# Shaping a minibinder for an arsenate reductase family protein

A cysteine sits in a loop just ahead of a helix, on a surface rich in lysine, arginine and small polar side chains. This site belongs to our target, an arsenate reductase family protein from Bacillota, and the binder is a helical miniprotein of 75 residues. All structures and binding effects here are computed, not measured.

Target sequence: MKTLFICYPKCSTCQKAKKHLIEAAVEFEEQHIVNSTPTSEQLKKYHEMSGLPLKRLFNTSGNSYKALNLKDKFDSLSDQEAYDLLASDGMLIKRPILVLENQVFFGYNKDQWPQ

Starting binder: SEEEELEEMIKEFESNLDGDTEADKIAKKYFKEAKKEGSKKKMKELYDIYELYSQNSDEISLEEFEKLLKEVINQ

Predicted starting complex, target first:
């Protein structure tokens, strides 16, 4: 299965993460997080594979997150409502996403990503 | 827990600041100051600004970026 790198190309953290994969000689397919936003079903799968708390899937620093007043409303969302919301606006999703065969990372972490 | 999530965010932020871009060097300077003060609140606010800049680096200058970071430290 080919590694999938889901990113926002204008994001400097995503650019840094892409450089990391190239330098580690990791072959990957690139997906634009806004133009080709993951579906709710895919986000549920990625969330489960990441082992992260649901809130970590959200780009909490982004304008879309703040404009929806999600800080105060997050605890009232069901898991499915959260996946649907993330799928509706790729700018809400924490990026980059790295999808490996048995593991998914949200956000770039130099020490944890493939070397 | 909220504390654990904040600590993981801080580790992620620190990892990103080991990069060699001008934005990384600038953010690292203010992150070190917030860390010396022991203020996780300030470190979270710096992270939010860093992420905002990373999304809009063609619309936000490095000068504006640094101004925002400095305002966090001067709170």

Each variant is made from the working design, the best so far, and replaces it only by improving on it. Target residues are always marked as such; all others are the binder's.

## Helix 2 and the binder's loops

Q: With D24A, would the binder hold the target more firmly?

A: No, less firmly, by prediction. Neither the start nor this variant has a reliable placement on the target, so contacts cannot explain the cost of removing this helix 2 carboxylate.

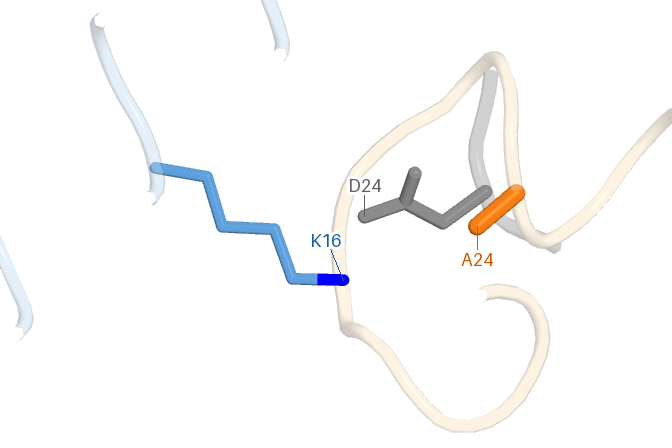
D24A near target K16, with the old side chain gray, the new one orange and target residues blue. Throughout, dashed lines are the polar contacts of just the one model drawn; some don't hold up in repeat predictions, and the text doesn't count them.

Q: Does D20L+S57P give the target a stronger partner?

A: Yes, a far stronger one in the model, and it becomes the working design. The binder now settles into a definite position. Loop residue P57 rests against target Y8, K10 and the cysteine, C11, while L20 only grazes target K19. Proline plausibly stiffens its loop and offers a nonpolar ring to this patch, though the two edits are not tested separately.

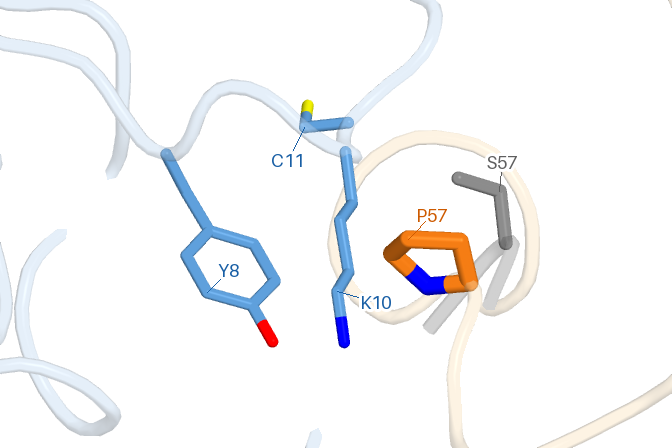
S57P beside target Y8, K10 and C11, with the old binder laid onto the new pose.

Q: Does N16G+E59R hurt binding?

A: Yes, predicted binding suffers badly. In the working design, the backbone of N16 hydrogen-bonds to target K16, while E59 lies against target G62 and N63 and bonds to the latter's backbone. The variant has no dependable placement. Glycine may loosen helix 1, and arginine brings positive charge toward an already positive site; either could be responsible.

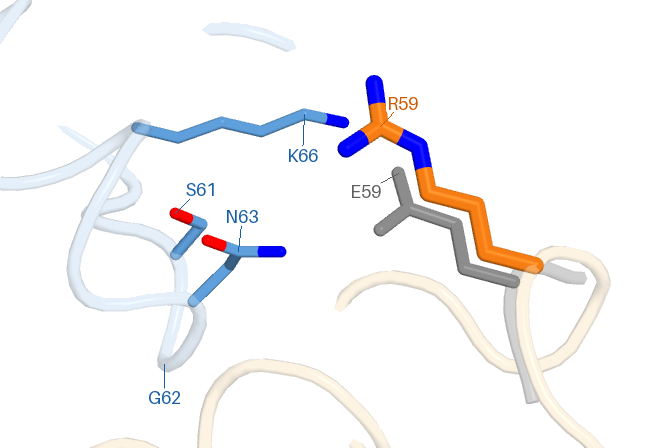
E59R with target S61, G62, N63 and K66.

Q: Would E59N alone tighten the binder's hold?

A: No, the computed hold is far looser. E59's contacts with target G62 and N63 give way to an uncertain placement of the whole binder. Asparagine is shorter than glutamate and neutral, so reach, charge or both appear to matter.

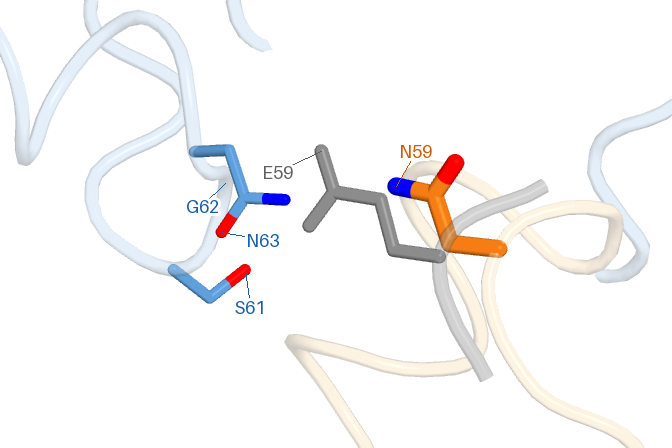
E59N near target S61, G62 and N63, with the variant laid onto the earlier pose.

## The end of helix 3 and its neighbors

Q: Does L20I+N56Q make a stronger partner than the working design?

A: No, a far weaker one is predicted. N56 hydrogen-bonds to target N59 and S61, whereas the longer Q56 merely brushes target N63, and I20 loses the faint touch on target K19. The binder shifts, gaining polar contacts with target K94 and S61 but giving up others made by E51, L52 and Q55. Glutamine may overshoot the partners that asparagine fits, although I20 could share the blame.

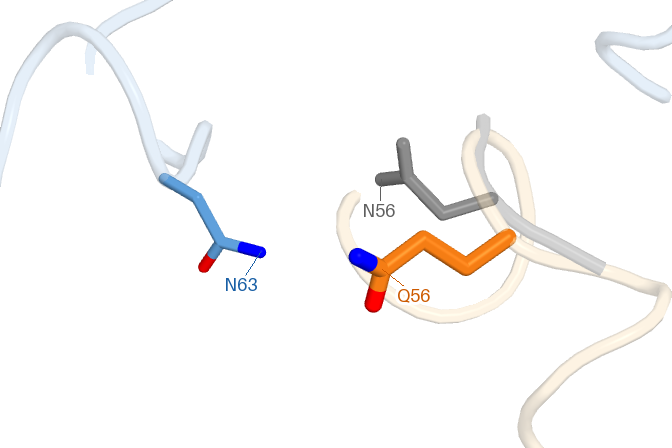
N56Q near target N63, with the old binder laid onto the new pose.

Q: Is Q55Y harmful to binding?

A: Yes, modelled binding falls sharply. Q55, in helix 3, lies against target K94 and R95 and hydrogen-bonds to the latter through both its backbone and its side chain. Tyrosine keeps the backbone bond and adds packing against target C11 and T13, but loses the side-chain bond to the target's backbone. Extra surface apparently cannot replace a well-placed amide.

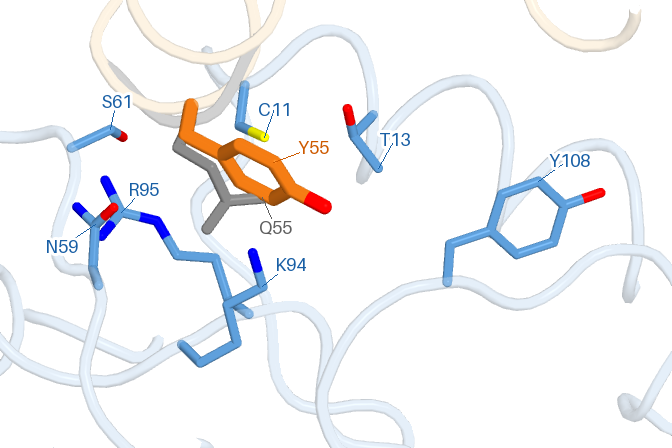
Q55Y among target residues including C11, T13, K94 and R95.

Q: Would the binder grip more firmly with D18E+D24S+E59Q?

A: No, it is expected to grip far less firmly. D18 and D24 form salt bridges with target K110 and K16 respectively, and E59 meets target G62 and N63. After the edits, no clear binding position remains. Losing two negative charges opposite a positive surface is a likely cause, but no single edit can be blamed.

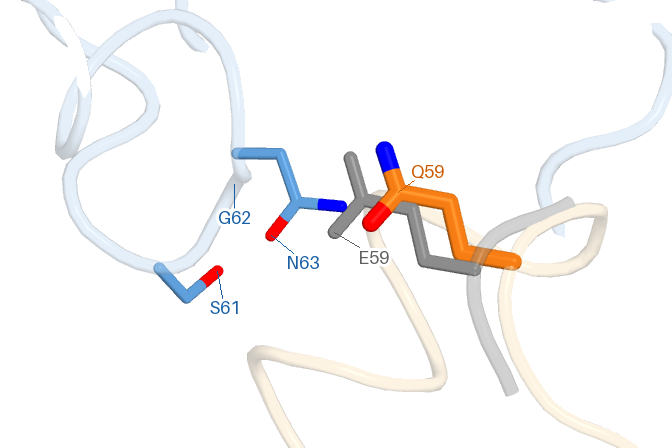
E59Q near target S61, G62 and N63, with the variant laid onto the earlier pose.

Q: Does the target gain a stronger partner from L52T?

A: No, a weaker one, as computed. Leucine sits against target S61, which the smaller threonine hardly reaches. S54 also loses its hydrogen bond to target T13, and P57 its contact with target Y8, suggesting that leucine helps seat this whole stretch.

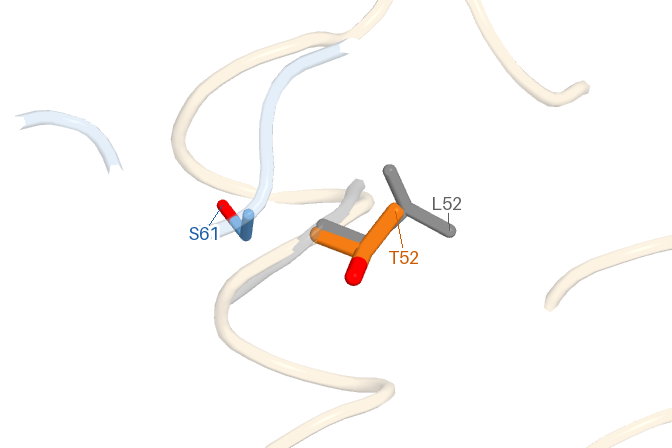
L52T beside target S61.

## Behind and beside the contact face

Q: Does F13L hurt binding?

A: No, it helps in the prediction, and joins the working design. Neither side chain at this helix 1 position keeps contact with the target. Nearby, N16 gains packing against target Y108 and a bond to the backbone of target K110, while Y50, E51 and N56 each lose a hydrogen bond. The benefit is probably indirect, through the way the binder's helices fit together.

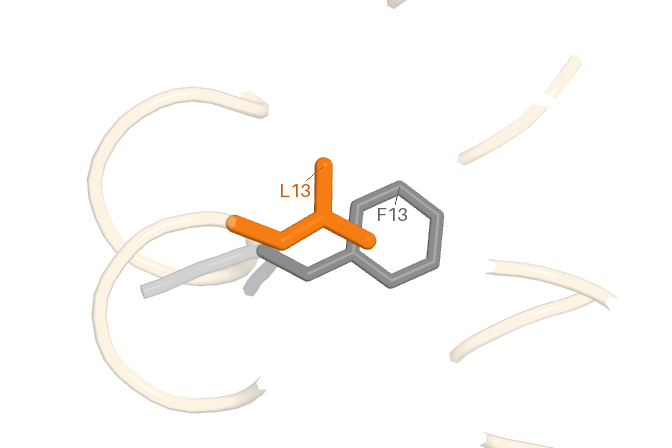
F13L, with no target residue close enough to draw.

Q: Would I10L+E64K give a firmer hold?

A: No, the predicted hold is about as firm as before, and the edits are not kept. These positions, in helices 1 and 4, make no lasting target contact before or after.

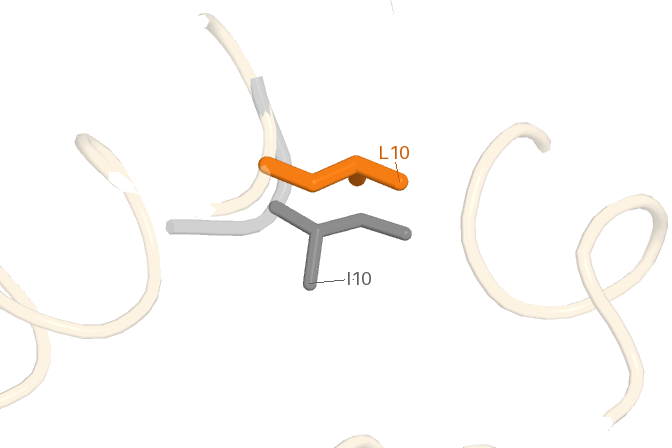
I10L, with no target residue close enough to draw.

Q: Is the binder a stronger partner with K32E+E71K?

A: No, it is modelled as a far weaker one. Neither position, in helices 2 and 4, engages the target with either charge, so contacts do not explain the drop. The reversals might disturb charge pairing within the binder.

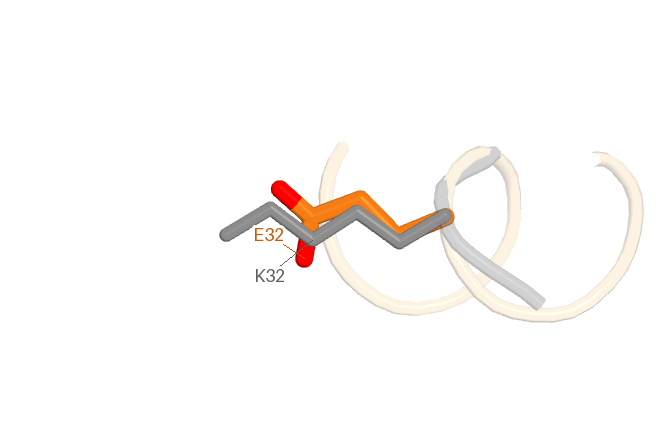
K32E, with no target residue close enough to draw.

Q: Does I10L+L20D+F31Y damage binding?

A: No, computed binding improves, and all three edits enter the working design. L20, which by now leans on target K16, reverts to an aspartate with no stable contact, and positions 10 and 31 stay off the target. Elsewhere, E5 and E12 gain salt bridges with target R56 and K94 respectively. S15 trades a bond to target D111 for packing against target N109, and N16 loses its recently gained contacts. Helix 1 seems to settle differently, though the credit cannot be divided among the edits.

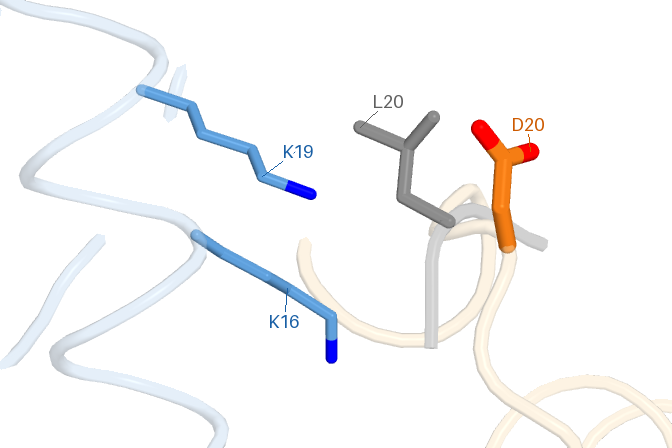
L20D near target K16 and K19.

Q: With K32E+L46I+E64K, would the binder hold on more firmly?

A: No, about as firmly, by prediction, so the working design stands. None of these positions has a persistent target contact, although the E5 bridge to target R56 and the D58 bond to target Y8 disappear. K32E is tolerated in this company, which hints that the earlier K32E+E71K loss involves E71K or the pairing.

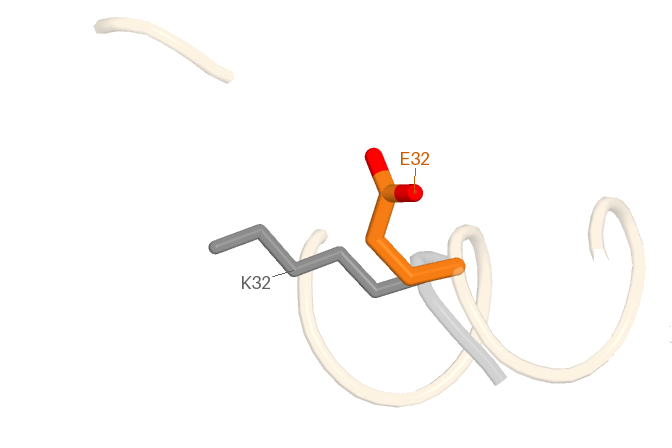
K32E, with no target residue within drawing range.

Q: Does L46I by itself make a stronger partner?

A: No, a weaker one in the model. Neither residue engages the target directly, but S54 loses its backbone bond with target S12 and E5 its bridge to target R56, while N16 and T21 gain contacts with target K16. Isoleucine branches close to the backbone and may fit helix 3 less well. The contacts leave unclear why it costs nothing overall alongside K32E+E64K.

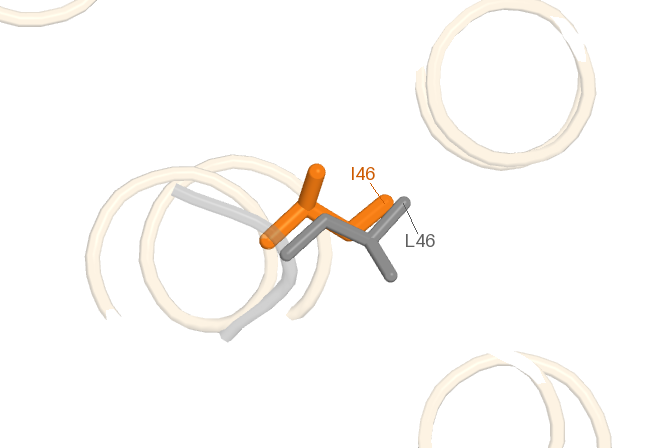
L46I, with no target residue close enough to draw.

## The cysteine loop and the surrounding charges

Q: Does D18Y+P57D hurt binding?

A: Yes, the predicted damage is large. D18's salt bridge with target K110 dwindles to a glancing tyrosine contact, and D57 keeps none of proline's packing against target Y8, K10 and C11. E5, L52 and N56 lose contacts too, though D48 gains a bond to target S61. Either edit could be costly, but a positive target evidently does not offer every acid a partner.

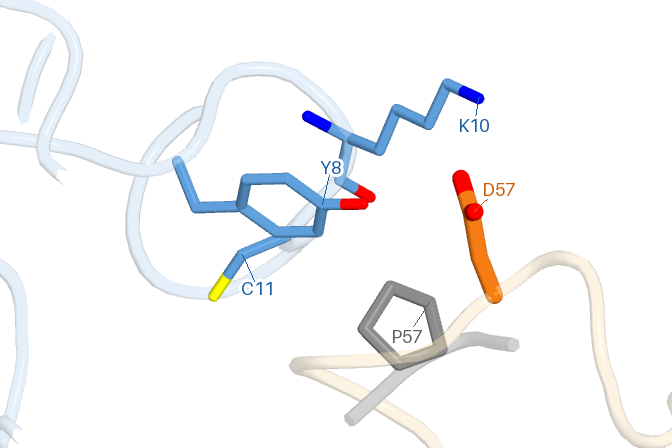
P57D beside target Y8, K10 and C11.

Q: Would E12L+S54L fasten the binder more firmly?

A: No, far less firmly, as computed, and its placement becomes uncertain. E12 bridges target R56 and K94, while S54 bonds to target T13 and, backbone to backbone, to target S12. Leucine supplies neither charge nor hydroxyl, and may be too bulky where the backbones meet. The two effects cannot be separated here.

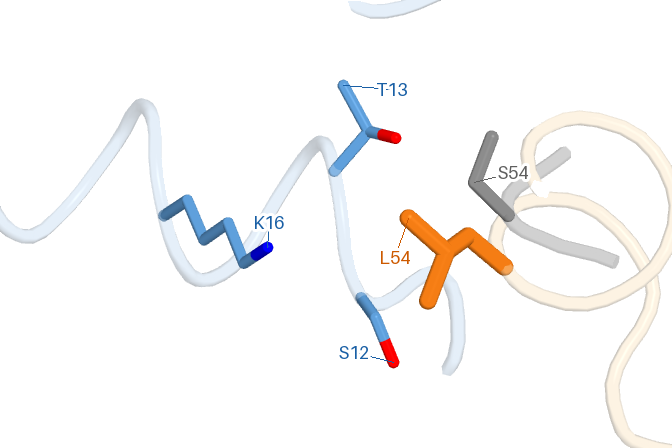
S54L with target S12, T13 and K16.

Q: Does E8R offer the target a stronger partner?

A: No, a weaker one is expected. E8, in helix 1, only skims target R56, whereas arginine lies against it, bringing like charges together. E12 loses both salt bridges and S15 its packing against target N109, although Q55 gains contact with target K94. Repulsion probably unsettles this charged cluster.

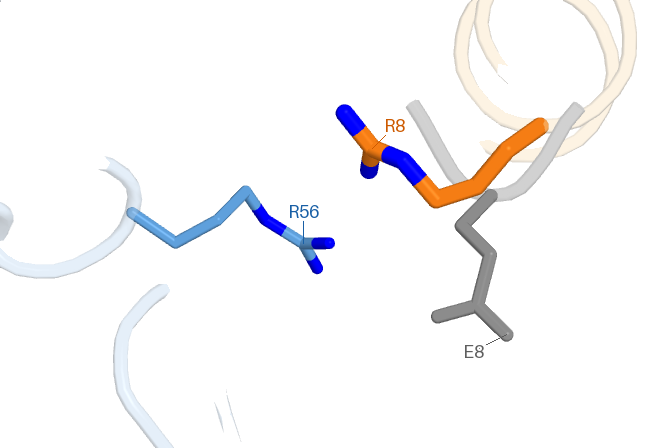
E8R beside target R56.

Q: Is binding harmed by K11E+P57S?

A: Yes, severely, in the prediction. Position 11 just brushes target N109 with either charge. Serine at 57 exchanges proline's packing on the cysteine loop for faint contacts with target K10 and S12. L52 leaves target S61, Q55 loses its backbone bond to target R95, and E5 moves from target R56 to target K55. Losing proline is the likelier cause, though it is not isolated.

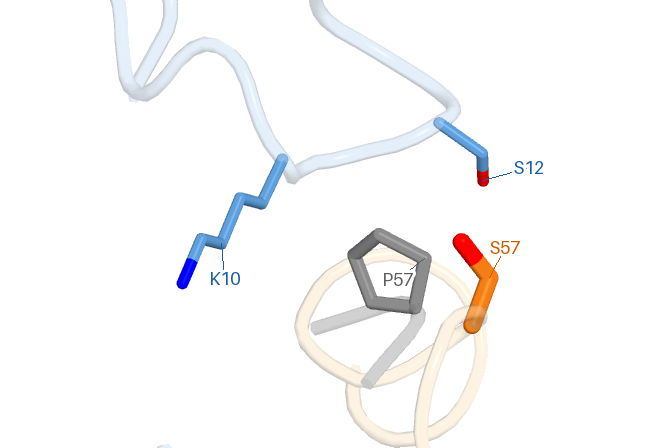
P57S near target K10 and S12, with the old binder laid onto the new pose.

Q: Would the binder hold more firmly with E51W+L52S?

A: No, the modelled hold is far weaker. In helix 3, E51's salt bridge with target K94 gives way to tryptophan resting on target T13, and L52's packing against target S61 becomes a serine bond to that residue's backbone. S54 gains hydrogen bonds, but E5 and E12 lose target R56, and P57 loses target Y8. The new contacts seem a poor exchange for the old.

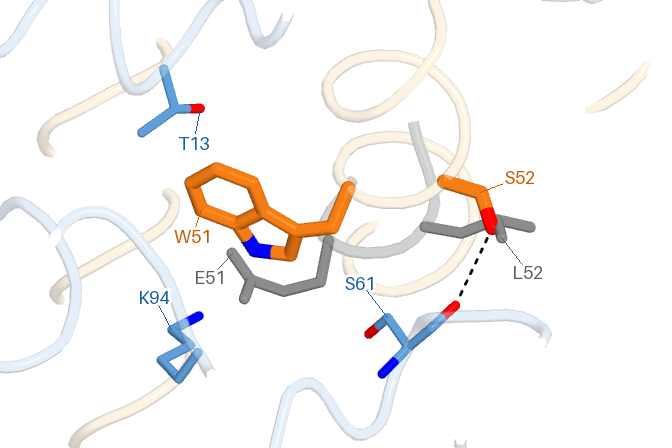
E51W+L52S with target T13, S61 and K94.

## The interface as a whole

The best design comes from the I10L+L20D+F31Y variant. Since position 20 returns to aspartate, it differs from the start by I10L+F13L+F31Y+S57P. It is predicted to bind far better than the start, with a confidently modelled interface.

Final binder: SEEEELEEMLKELESNLDGDTEADKIAKKYYKEAKKEGSKKKMKELYDIYELYSQNPDEISLEEFEKLLKEVINQ

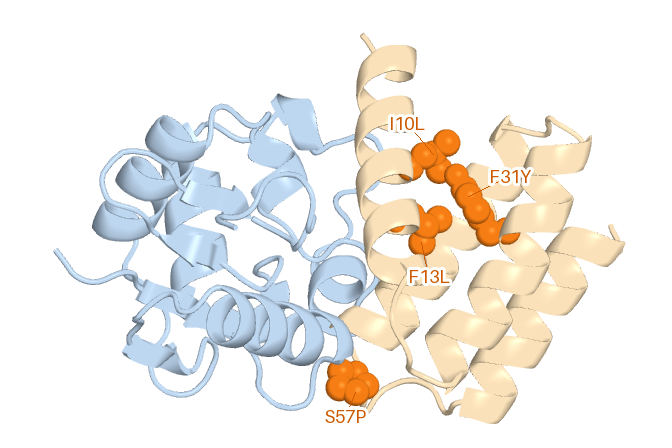
The final complex, with the target pale blue, the binder pale orange and side chains that differ from the start as orange spheres.

The predictions favor a close fit from the end of helix 3 through the following loop. They prefer proline at 57 against target Y8, K10 and C11, leucine at 52 against target S61, glutamine at 55 bonding to the backbone of target R95, and glutamate at 59 reaching the backbone of target N63. Small polar side chains appear to suit positions 54 and 56, with serine meeting target T13 and asparagine meeting target N59. Single edits support the choices at 52, 55 and 59, while the others rest on combined edits and contacts.

Around this center, the favored design answers positive charges with acids: E5 and E12 for target R56, E12 and E51 for target K94, D18 for target K110, D24 for target K16 and D58 for target K10. Y47 and Y50 add hydrogen bonds to target K94 and K16 respectively.

The predictions disfavor stripping away paired acids, placing a positive charge beside target R56, and trading well-placed polar groups for bulk. They also reward care away from the contact face, where leucine is preferred to phenylalanine at 13 and, as a lone edit, to isoleucine at 46.